# Fitting an antibody Fv to an acidic site on a DUF5615 protein

The site on this bacterial DUF5615 domain-containing protein posed a problem of mixed chemistry. Hydrophobic side chains lay among glutamates, so a binder had to cover the former without leaving the carboxylates short of water or hydrogen-bond partners. All structures and binding effects described here were computed, not measured.

Target sequence: MFKHKILADENIDYLIIKRLKQAGFDVISIAEEYRSISDKEILEISLQFNAVLLTEDSDFGEWIFSHRKKAVSVIFLRYNKTDINSIIDTLISVLKKYEASLINKFIVITTKKIRIRDIP

Starting Fv: VH: QVQLQESGPGLVKPSETLSLTCTVSGFSIRGYFWHWVRQAPGKGLEWLGVILSTGSSMYNTPFTSRLTISVDTSKNQFSLKLSSVTAADTAVYYCARSLLVIIDHWGQGTLVTVSS VL: EIVLTQSPDFQSVTPKEKVTITCRASQSVDDNLHWYQQKPDQSPKLLIKHASELESGIPSRFSGSGSGTDFTLTINSLEAEDAATYYCQQSRNMPFTFGQGTKLEIK

Backbone model:
Amino acid sequence: MFKHKILADENIDYLIIKRLKQAGFDVISIAEEYRSISDKEILEISLQFNAVLLTEDSDFGEWIFSHRKKAVSVIFLRYNKTDINSIIDTLISVLKKYEASLINKFIVITTKKIRIRDIP
Amino acid sequence: QVQLQESGPGLVKPSETLSLTCTVSGFSIRGYFWHWVRQAPGKGLEWLGVILSTGSSMYNTPFTSRLTISVDTSKNQFSLKLSSVTAADTAVYYCARSLLVIIDHWGQGTLVTVSS
Amino acid sequence: EIVLTQSPDFQSVTPKEKVTITCRASQSVDDNLHWYQQKPDQSPKLLIKHASELESGIPSRFSGSGSGTDFTLTINSLEAEDAATYYCQQSRNMPFTFGQGTKLEIK
């Protein structure tokens, strides 16, 4: 079982959060917890809880990578909304398969590919 | 006006479960981190753990097998259960709030004595 | 776990004198170091956040300095009501940890 917390930023579709919780993952949902919160505050929560940050926001993902935030673990989802069930199935599969290997990585998940990178 | 108030039995027998509730008044429990911290007589402060209103929690390592922190948003409360207590668990127990990492509000504290 | 070591453990001080309390972290906490005052039979009270930021409502005779591993709390003109135990606390990583405390008494 994946033992780290997953921190879903406010842009993550609620269906993804619901399916992750149903699959037994420990999810902190920013949308459920906060009315308004900055990207820096989201990052602080992620670091404090040693969580994997889950985001669909390409600007936030690029900022983490380009500013070399090496302590961060990030999964960036890229999908069309019509593919939401497929991306959920892929995400759950990745979490179960890779577990600790996802820590301190920048991971891009699409419906067809998984790309894992070290943050420079 | 923000108030945190601990409640629960002040005397617990060894091997039993210590159970405390923190009641939050003056604002919603959502959007903050909720902590338990204890202080043995004549000793310093020891952080026990934290919970968010959605139920996600983190415990200090020595307590992971005995400690449960829970939240009841409908009552604006969060709780502590510490199982298998010994005399070493005798302490003043504080509930506390942080926005993120800065603990800015503390309850008045409640003494729990573990004794036969 | 990040260990915080305060010095001194205890100090007896004459009113109006300057008091300095130090806190040393076992590894860098950047500016994630906070100071609390605990008077007898009371809960802790936040004094200084982020090493040097005075909390609202705290008298200006209190100040904090430092970063990384070495931090100082200063009381520039001790008042009788400042008799208390003072704790540093780090929030760089959970679990949050506290120093062992410094007890100040009035001569």

HC and LC mark the binder's heavy and light chains, each numbered sequentially. At the start, CDR-H1 and CDR-H2 hydrogen-bonded to target Glu33, while HC Phe33, Val50, Leu52 and Met58 and LC Met94 surrounded target Phe49. CDR-H3 lay along the helix bearing target Glu41, Glu44, Ile45 and Gln48.

## The Phe49 patch and its neighbouring loops

Predicted affinity for the HC G31N/F33I mutant fell sharply. The backbone of HC Gly31 had bonded to target Glu33, and HC Phe33 had covered target Ile45 and Phe49. The mutant could not be placed reliably, and neither replacement could be blamed alone.

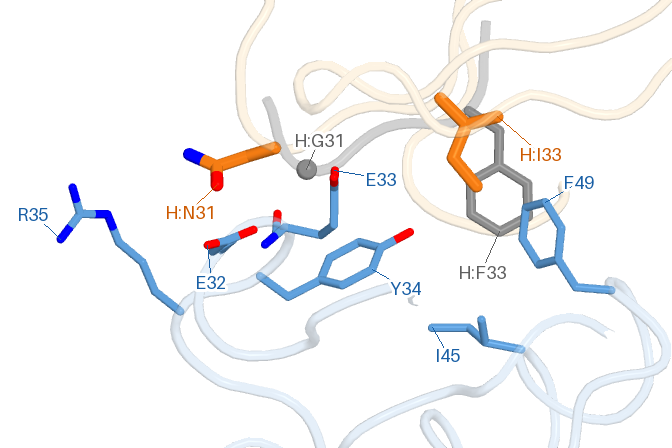
HC G31N/F33I near target Glu33, Ile45 and Phe49, with old side chains gray, new ones orange and target residues blue. The close-ups each come from a single predicted structure, whose polar contacts are dashed; only those that persist from model to model count as bonds in the text.

The starting binder was then changed by HC M58W, and predicted binding was severely impaired. The methionine had rested against target Phe49, whereas tryptophan gave no dependable complex. Its rigid indole may not have fitted a space that suited a flexible chain.

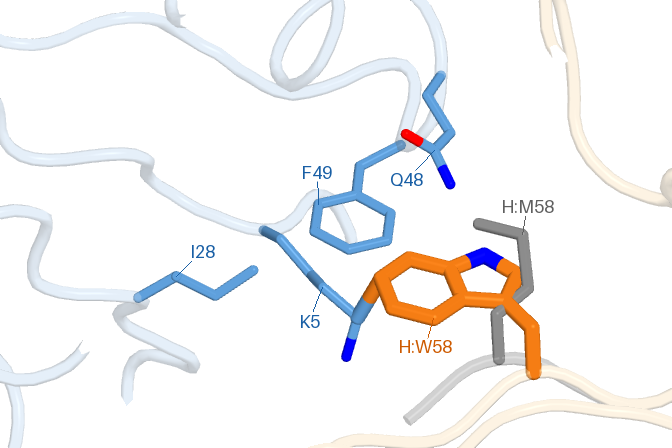
HC M58W near target Lys5, Ile28, Gln48 and Phe49.

HC I29L made a better predicted binder and became the running best. Isoleucine had made no stable target contact, and leucine only grazed target Glu33, but HC Thr54 gained hydrogen bonds to that glutamate. The benefit was probably indirect, perhaps through repacking beneath the loops.

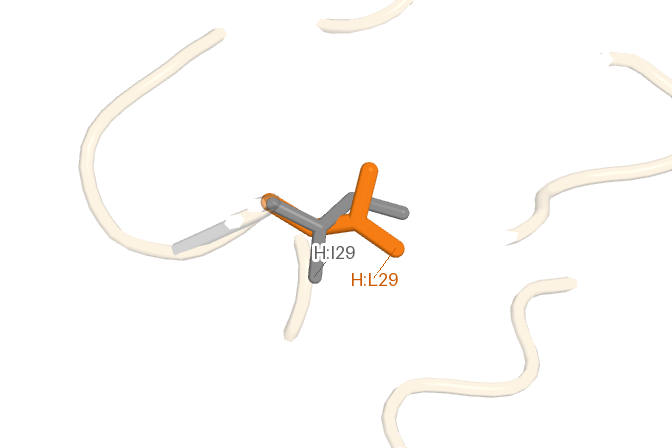
HC I29L, with no target residue close enough to draw.

Predicted affinity for the HC M58N/L100I mutant went down. HC Asn58 still met target Phe49, and HC Ile100 kept leucine's contacts with target Glu41 and Ile45 while adding Tyr34, Ile37 and a backbone bond to Gln48. However, HC Gly31, Val50 and Ser56 lost contacts with target Glu33, Phe49 and Ile28, respectively, which may have outweighed the gains.

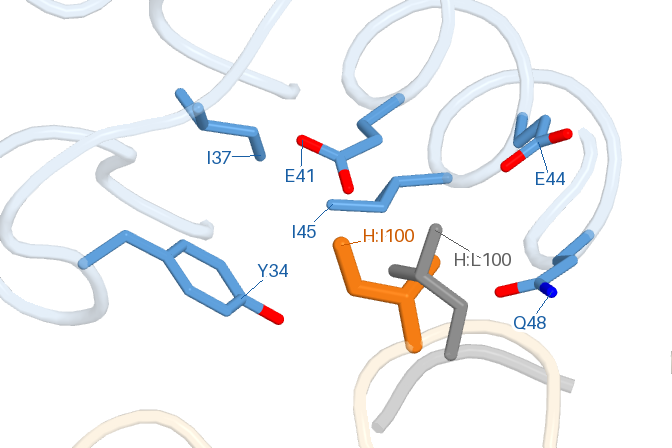
HC L100I near target Tyr34, Ile37, Glu41, Ile45 and Gln48.

## The loops around Glu33

The running best was changed by HC L52H/T54K, with a large predicted loss of binding. HC Leu52 had lain against target Ile28 and Phe49, and HC Thr54 had bonded to target Glu33. No credible pose emerged to show which replacement mattered, but a positive charge near the glutamate did not rescue the pair.

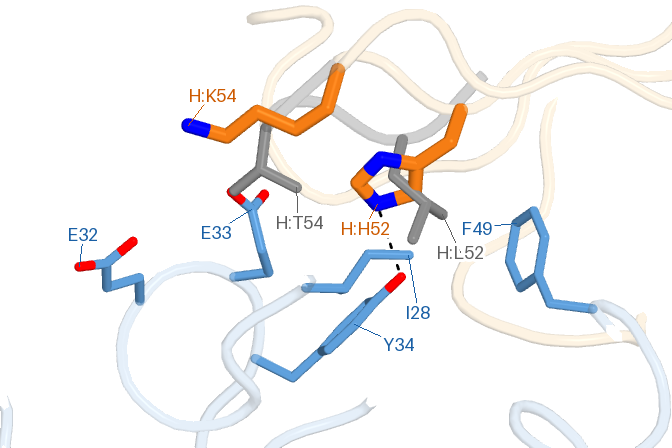
HC L52H/T54K near target Ile28, Glu33 and Phe49.

HC G31I/M58S gave a far worse predicted binder, with no settled position on the target. HC Gly31 had bonded to both the backbone and side chain of target Glu33, and HC Met58 had contacted target Phe49. Crowding at the first position, lost hydrophobic cover at the second, or both could have been responsible.

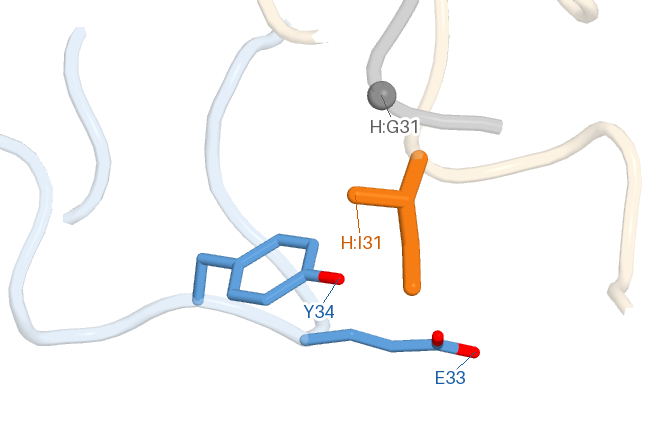
HC G31I near target Glu33 and Tyr34.

Computed affinity for the HC R30S/S57G mutant dropped steeply, leaving its placement uncertain. HC Arg30 had bonded to the backbone of target Glu32 and leaned on Glu33, while the HC Ser57 backbone had bonded to target Lys5. Serine lacks arginine's reach, and glycine may have loosened CDR-H2.

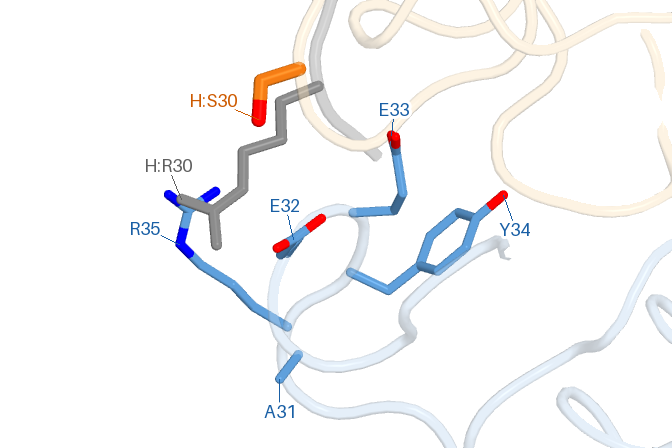
HC R30S near target Glu32, Glu33 and Arg35.

Changing the binder by HC G31R/S53E badly impaired modelled binding and produced no trustworthy complex. Both original residues had hydrogen-bonded to target Glu33. The pair plausibly crowded that close approach while setting one carboxylate against another.

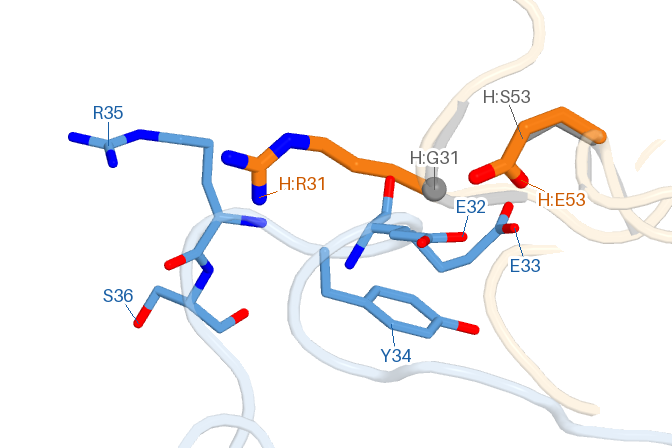
HC G31R/S53E laid onto the earlier design's pose, near target Glu32, Glu33, Tyr34 and Arg35.

HC G31L alone made a much poorer predicted binder, again without a reliable pose. This isolated the glycine whose backbone had held target Glu33. Since mutants carrying asparagine, isoleucine or arginine there had fared similarly, the loop probably needed either glycine's small size or its unusual backbone freedom.

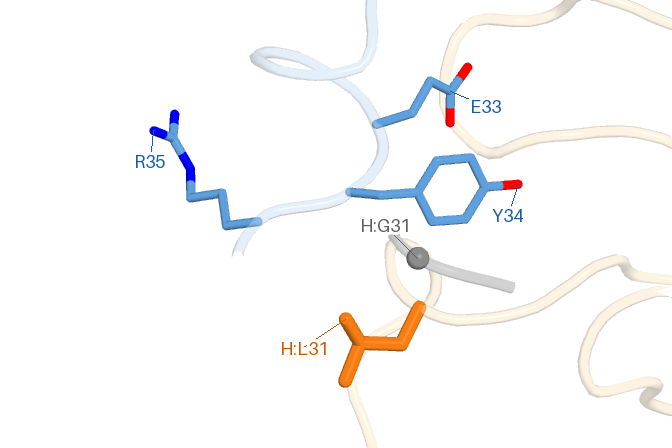
HC G31L near target Glu33, Tyr34 and Arg35.

## The Glu41 helix and the CDR-H2 edge

Predicted affinity for the HC L99I/L100E mutant fell far below that of the running best, still the HC I29L design. HC Leu99 had only brushed target Tyr34, but HC Leu100 had covered target Glu41 and Ile45. The new contacts could not be assigned, though a glutamate would be expected to suit neither an acidic nor a hydrophobic neighbour.

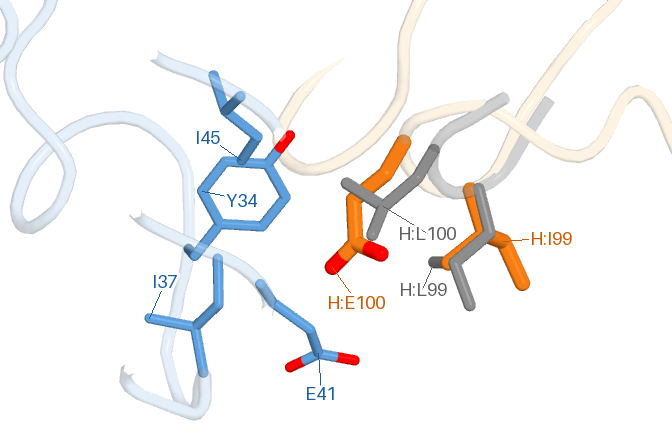
HC L99I/L100E near target Tyr34, Ile37, Glu41 and Ile45.

The binder was changed by HC V101S with LC N93I. Predicted binding improved, and both were carried forward. Where valine had simply rested against target Glu44 and Gln48, serine hydrogen-bonded to both, a plausible match for these polar side chains. LC Ile93, like the asparagine before it, made only glancing contact. Target Gln48 gained a backbone bond with LC Met94 and lost one from LC Arg92, while HC Ser56 lost its bond to target Asp26.

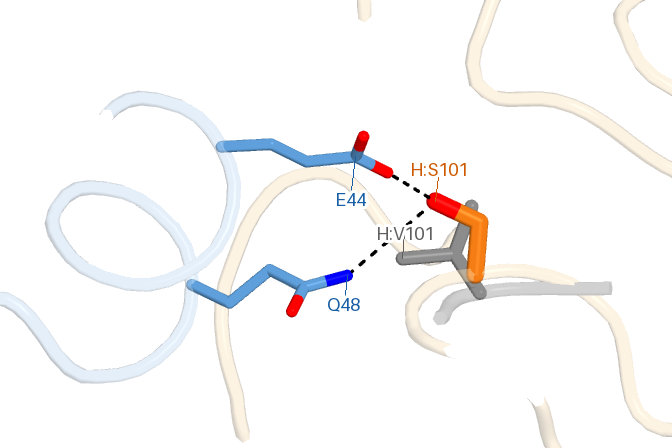
HC V101S near target Glu44 and Gln48.

HC S57T/S101V yielded a worse predicted binder. HC Thr57 kept the backbone bond to target Lys5, whereas the restored valine traded the hydrogen bonds to target Glu44 and Gln48 for packing. The bonds from HC Ser56 and LC Arg92 returned without compensating. This supported a role for the HC Ser101 hydroxyl, although the threonine could also have contributed.

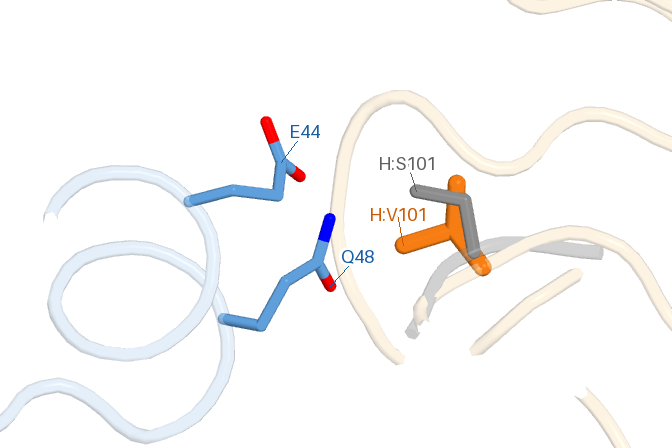
HC S101V near target Glu44 and Gln48.

Predicted affinity for the HC T54A/S57N mutant went up, making it the running best. HC Thr54 had contacted target Glu32 and Glu33 and bonded to the latter through its hydroxyl; alanine bonded to Glu33 through its backbone instead. HC Asn57 preserved the backbone bond to target Lys5. These contacts did not readily explain the gain.

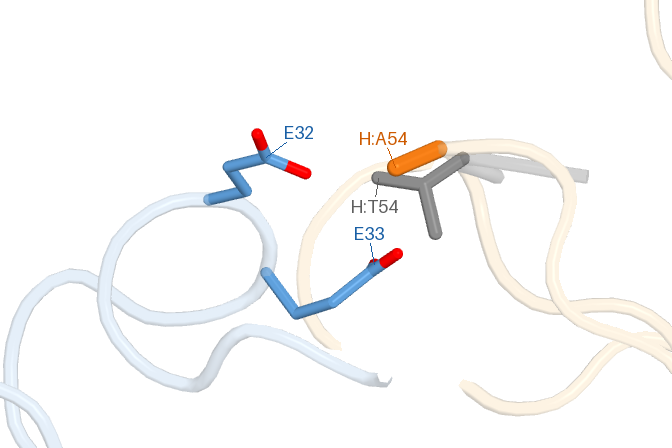
HC T54A near target Glu32 and Glu33.

That binder was changed by HC L99Y/L100I, which enhanced modelled binding and was kept. HC Leu99 had merely skimmed target Tyr34, but tyrosine lay against target Glu41 and hydrogen-bonded to it. HC Ile100 retained leucine's packing with target Glu41, Glu44 and Ile45 but lost a backbone bond to Gln48. Tyrosine, offering both surface and a donor, seemed the likelier contributor, though it was not tested alone.

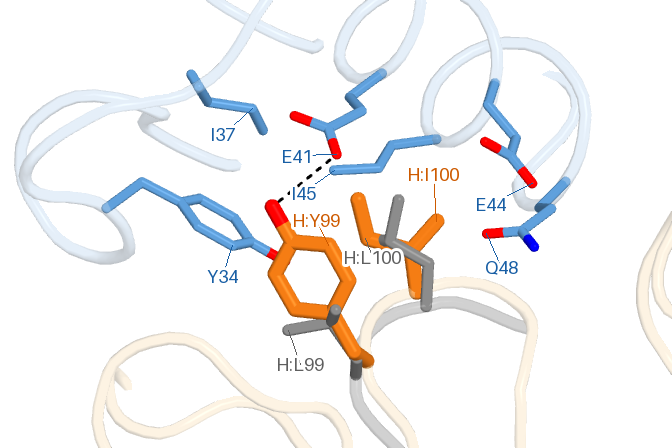
HC L99Y/L100I near target Tyr34, Glu41, Glu44 and Ile45.

## Between Ile28 and Tyr34

HC L52H made a weaker predicted binder. Leucine by now contacted target Glu33; histidine kept that contact, reached target Ile28 and bonded to Tyr34. Meanwhile HC Arg30 gained a salt bridge to target Glu33 but lost its bonds to the backbone of Ala31 and Tyr34. That rearrangement may have cost more than the ring supplied.

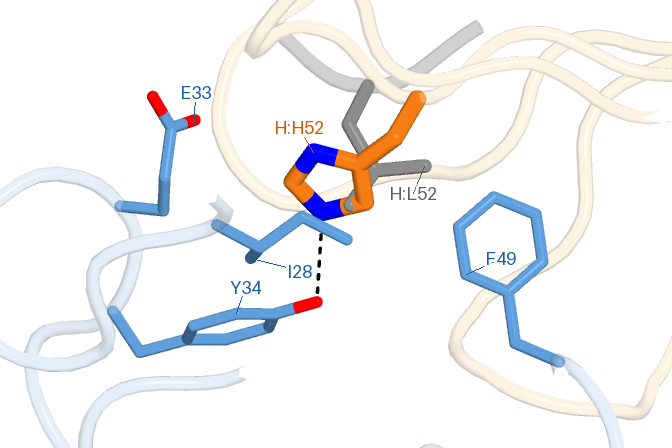
HC L52H near target Ile28, Glu33, Tyr34 and Phe49.

Predicted affinity for the HC L52F/G55R mutant also declined. Phenylalanine added contacts with target Ile28, Tyr34 and Phe49, yet HC Arg30 lost the same two backbone bonds, suggesting that either ring disturbed the seating of CDR-H1. HC Arg55, replacing a glycine that had scarcely reached target Glu33, also brought positive charge close to target Lys21.

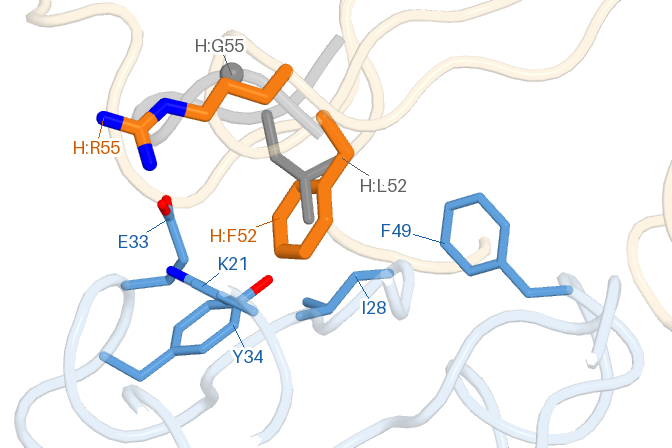
HC L52F/G55R near target Lys21, Ile28, Glu33, Tyr34 and Phe49.

## The whole interface

The best design overall carried HC I29L/T54A/S57N/L99Y/L100I/V101S and LC N93I. It was predicted to bind far better than the start, with a confidently modelled interface.

Final Fv: VH: QVQLQESGPGLVKPSETLSLTCTVSGFSLRGYFWHWVRQAPGKGLEWLGVILSAGSNMYNTPFTSRLTISVDTSKNQFSLKLSSVTAADTAVYYCARSYISIIDHWGQGTLVTVSS VL: EIVLTQSPDFQSVTPKEKVTITCRASQSVDDNLHWYQQKPDQSPKLLIKHASELESGIPSRFSGSGSGTDFTLTINSLEAEDAATYYCQQSRIMPFTFGQGTKLEIK

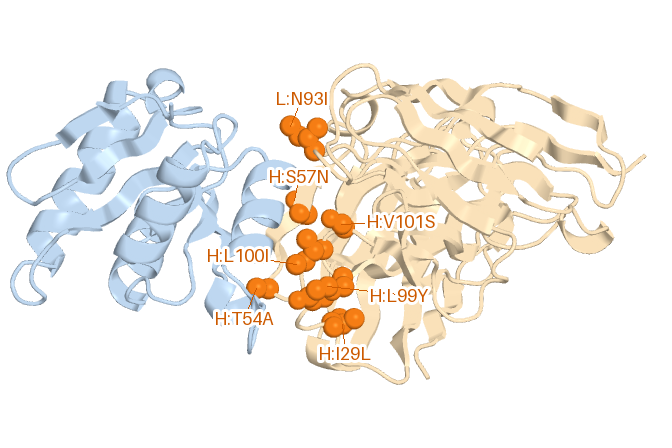
The final complex, with the target pale blue, the binder pale orange and side chains that differ from the start as orange spheres.

Around target Glu33, the predictions favored a close, hydrogen-bonded fit: glycine at HC 31, serine at HC 53, a small residue at HC 54, and HC Arg30 reaching the target backbone, with HC Leu29 in support. Around target Phe49, they favored hydrophobic cover from HC Phe33, Val50 and Met58 and LC Met94. Along the acidic helix, they favored an aliphatic residue at HC 100 between the hydroxyl donors HC Tyr99 and Ser101, with the CDR-L3 backbone holding target Gln48.

Single replacements argued against bulk at HC 31, histidine at HC 52 and tryptophan at HC 58. Paired replacements argued, less firmly, against shortening HC Arg30, removing the HC Phe33 ring, adding acids at HC 53 or 100, or placing arginine near target Lys21. Extra local contacts did not improve predicted binding when the established hydrogen bonds of CDR-H1 were lost in exchange.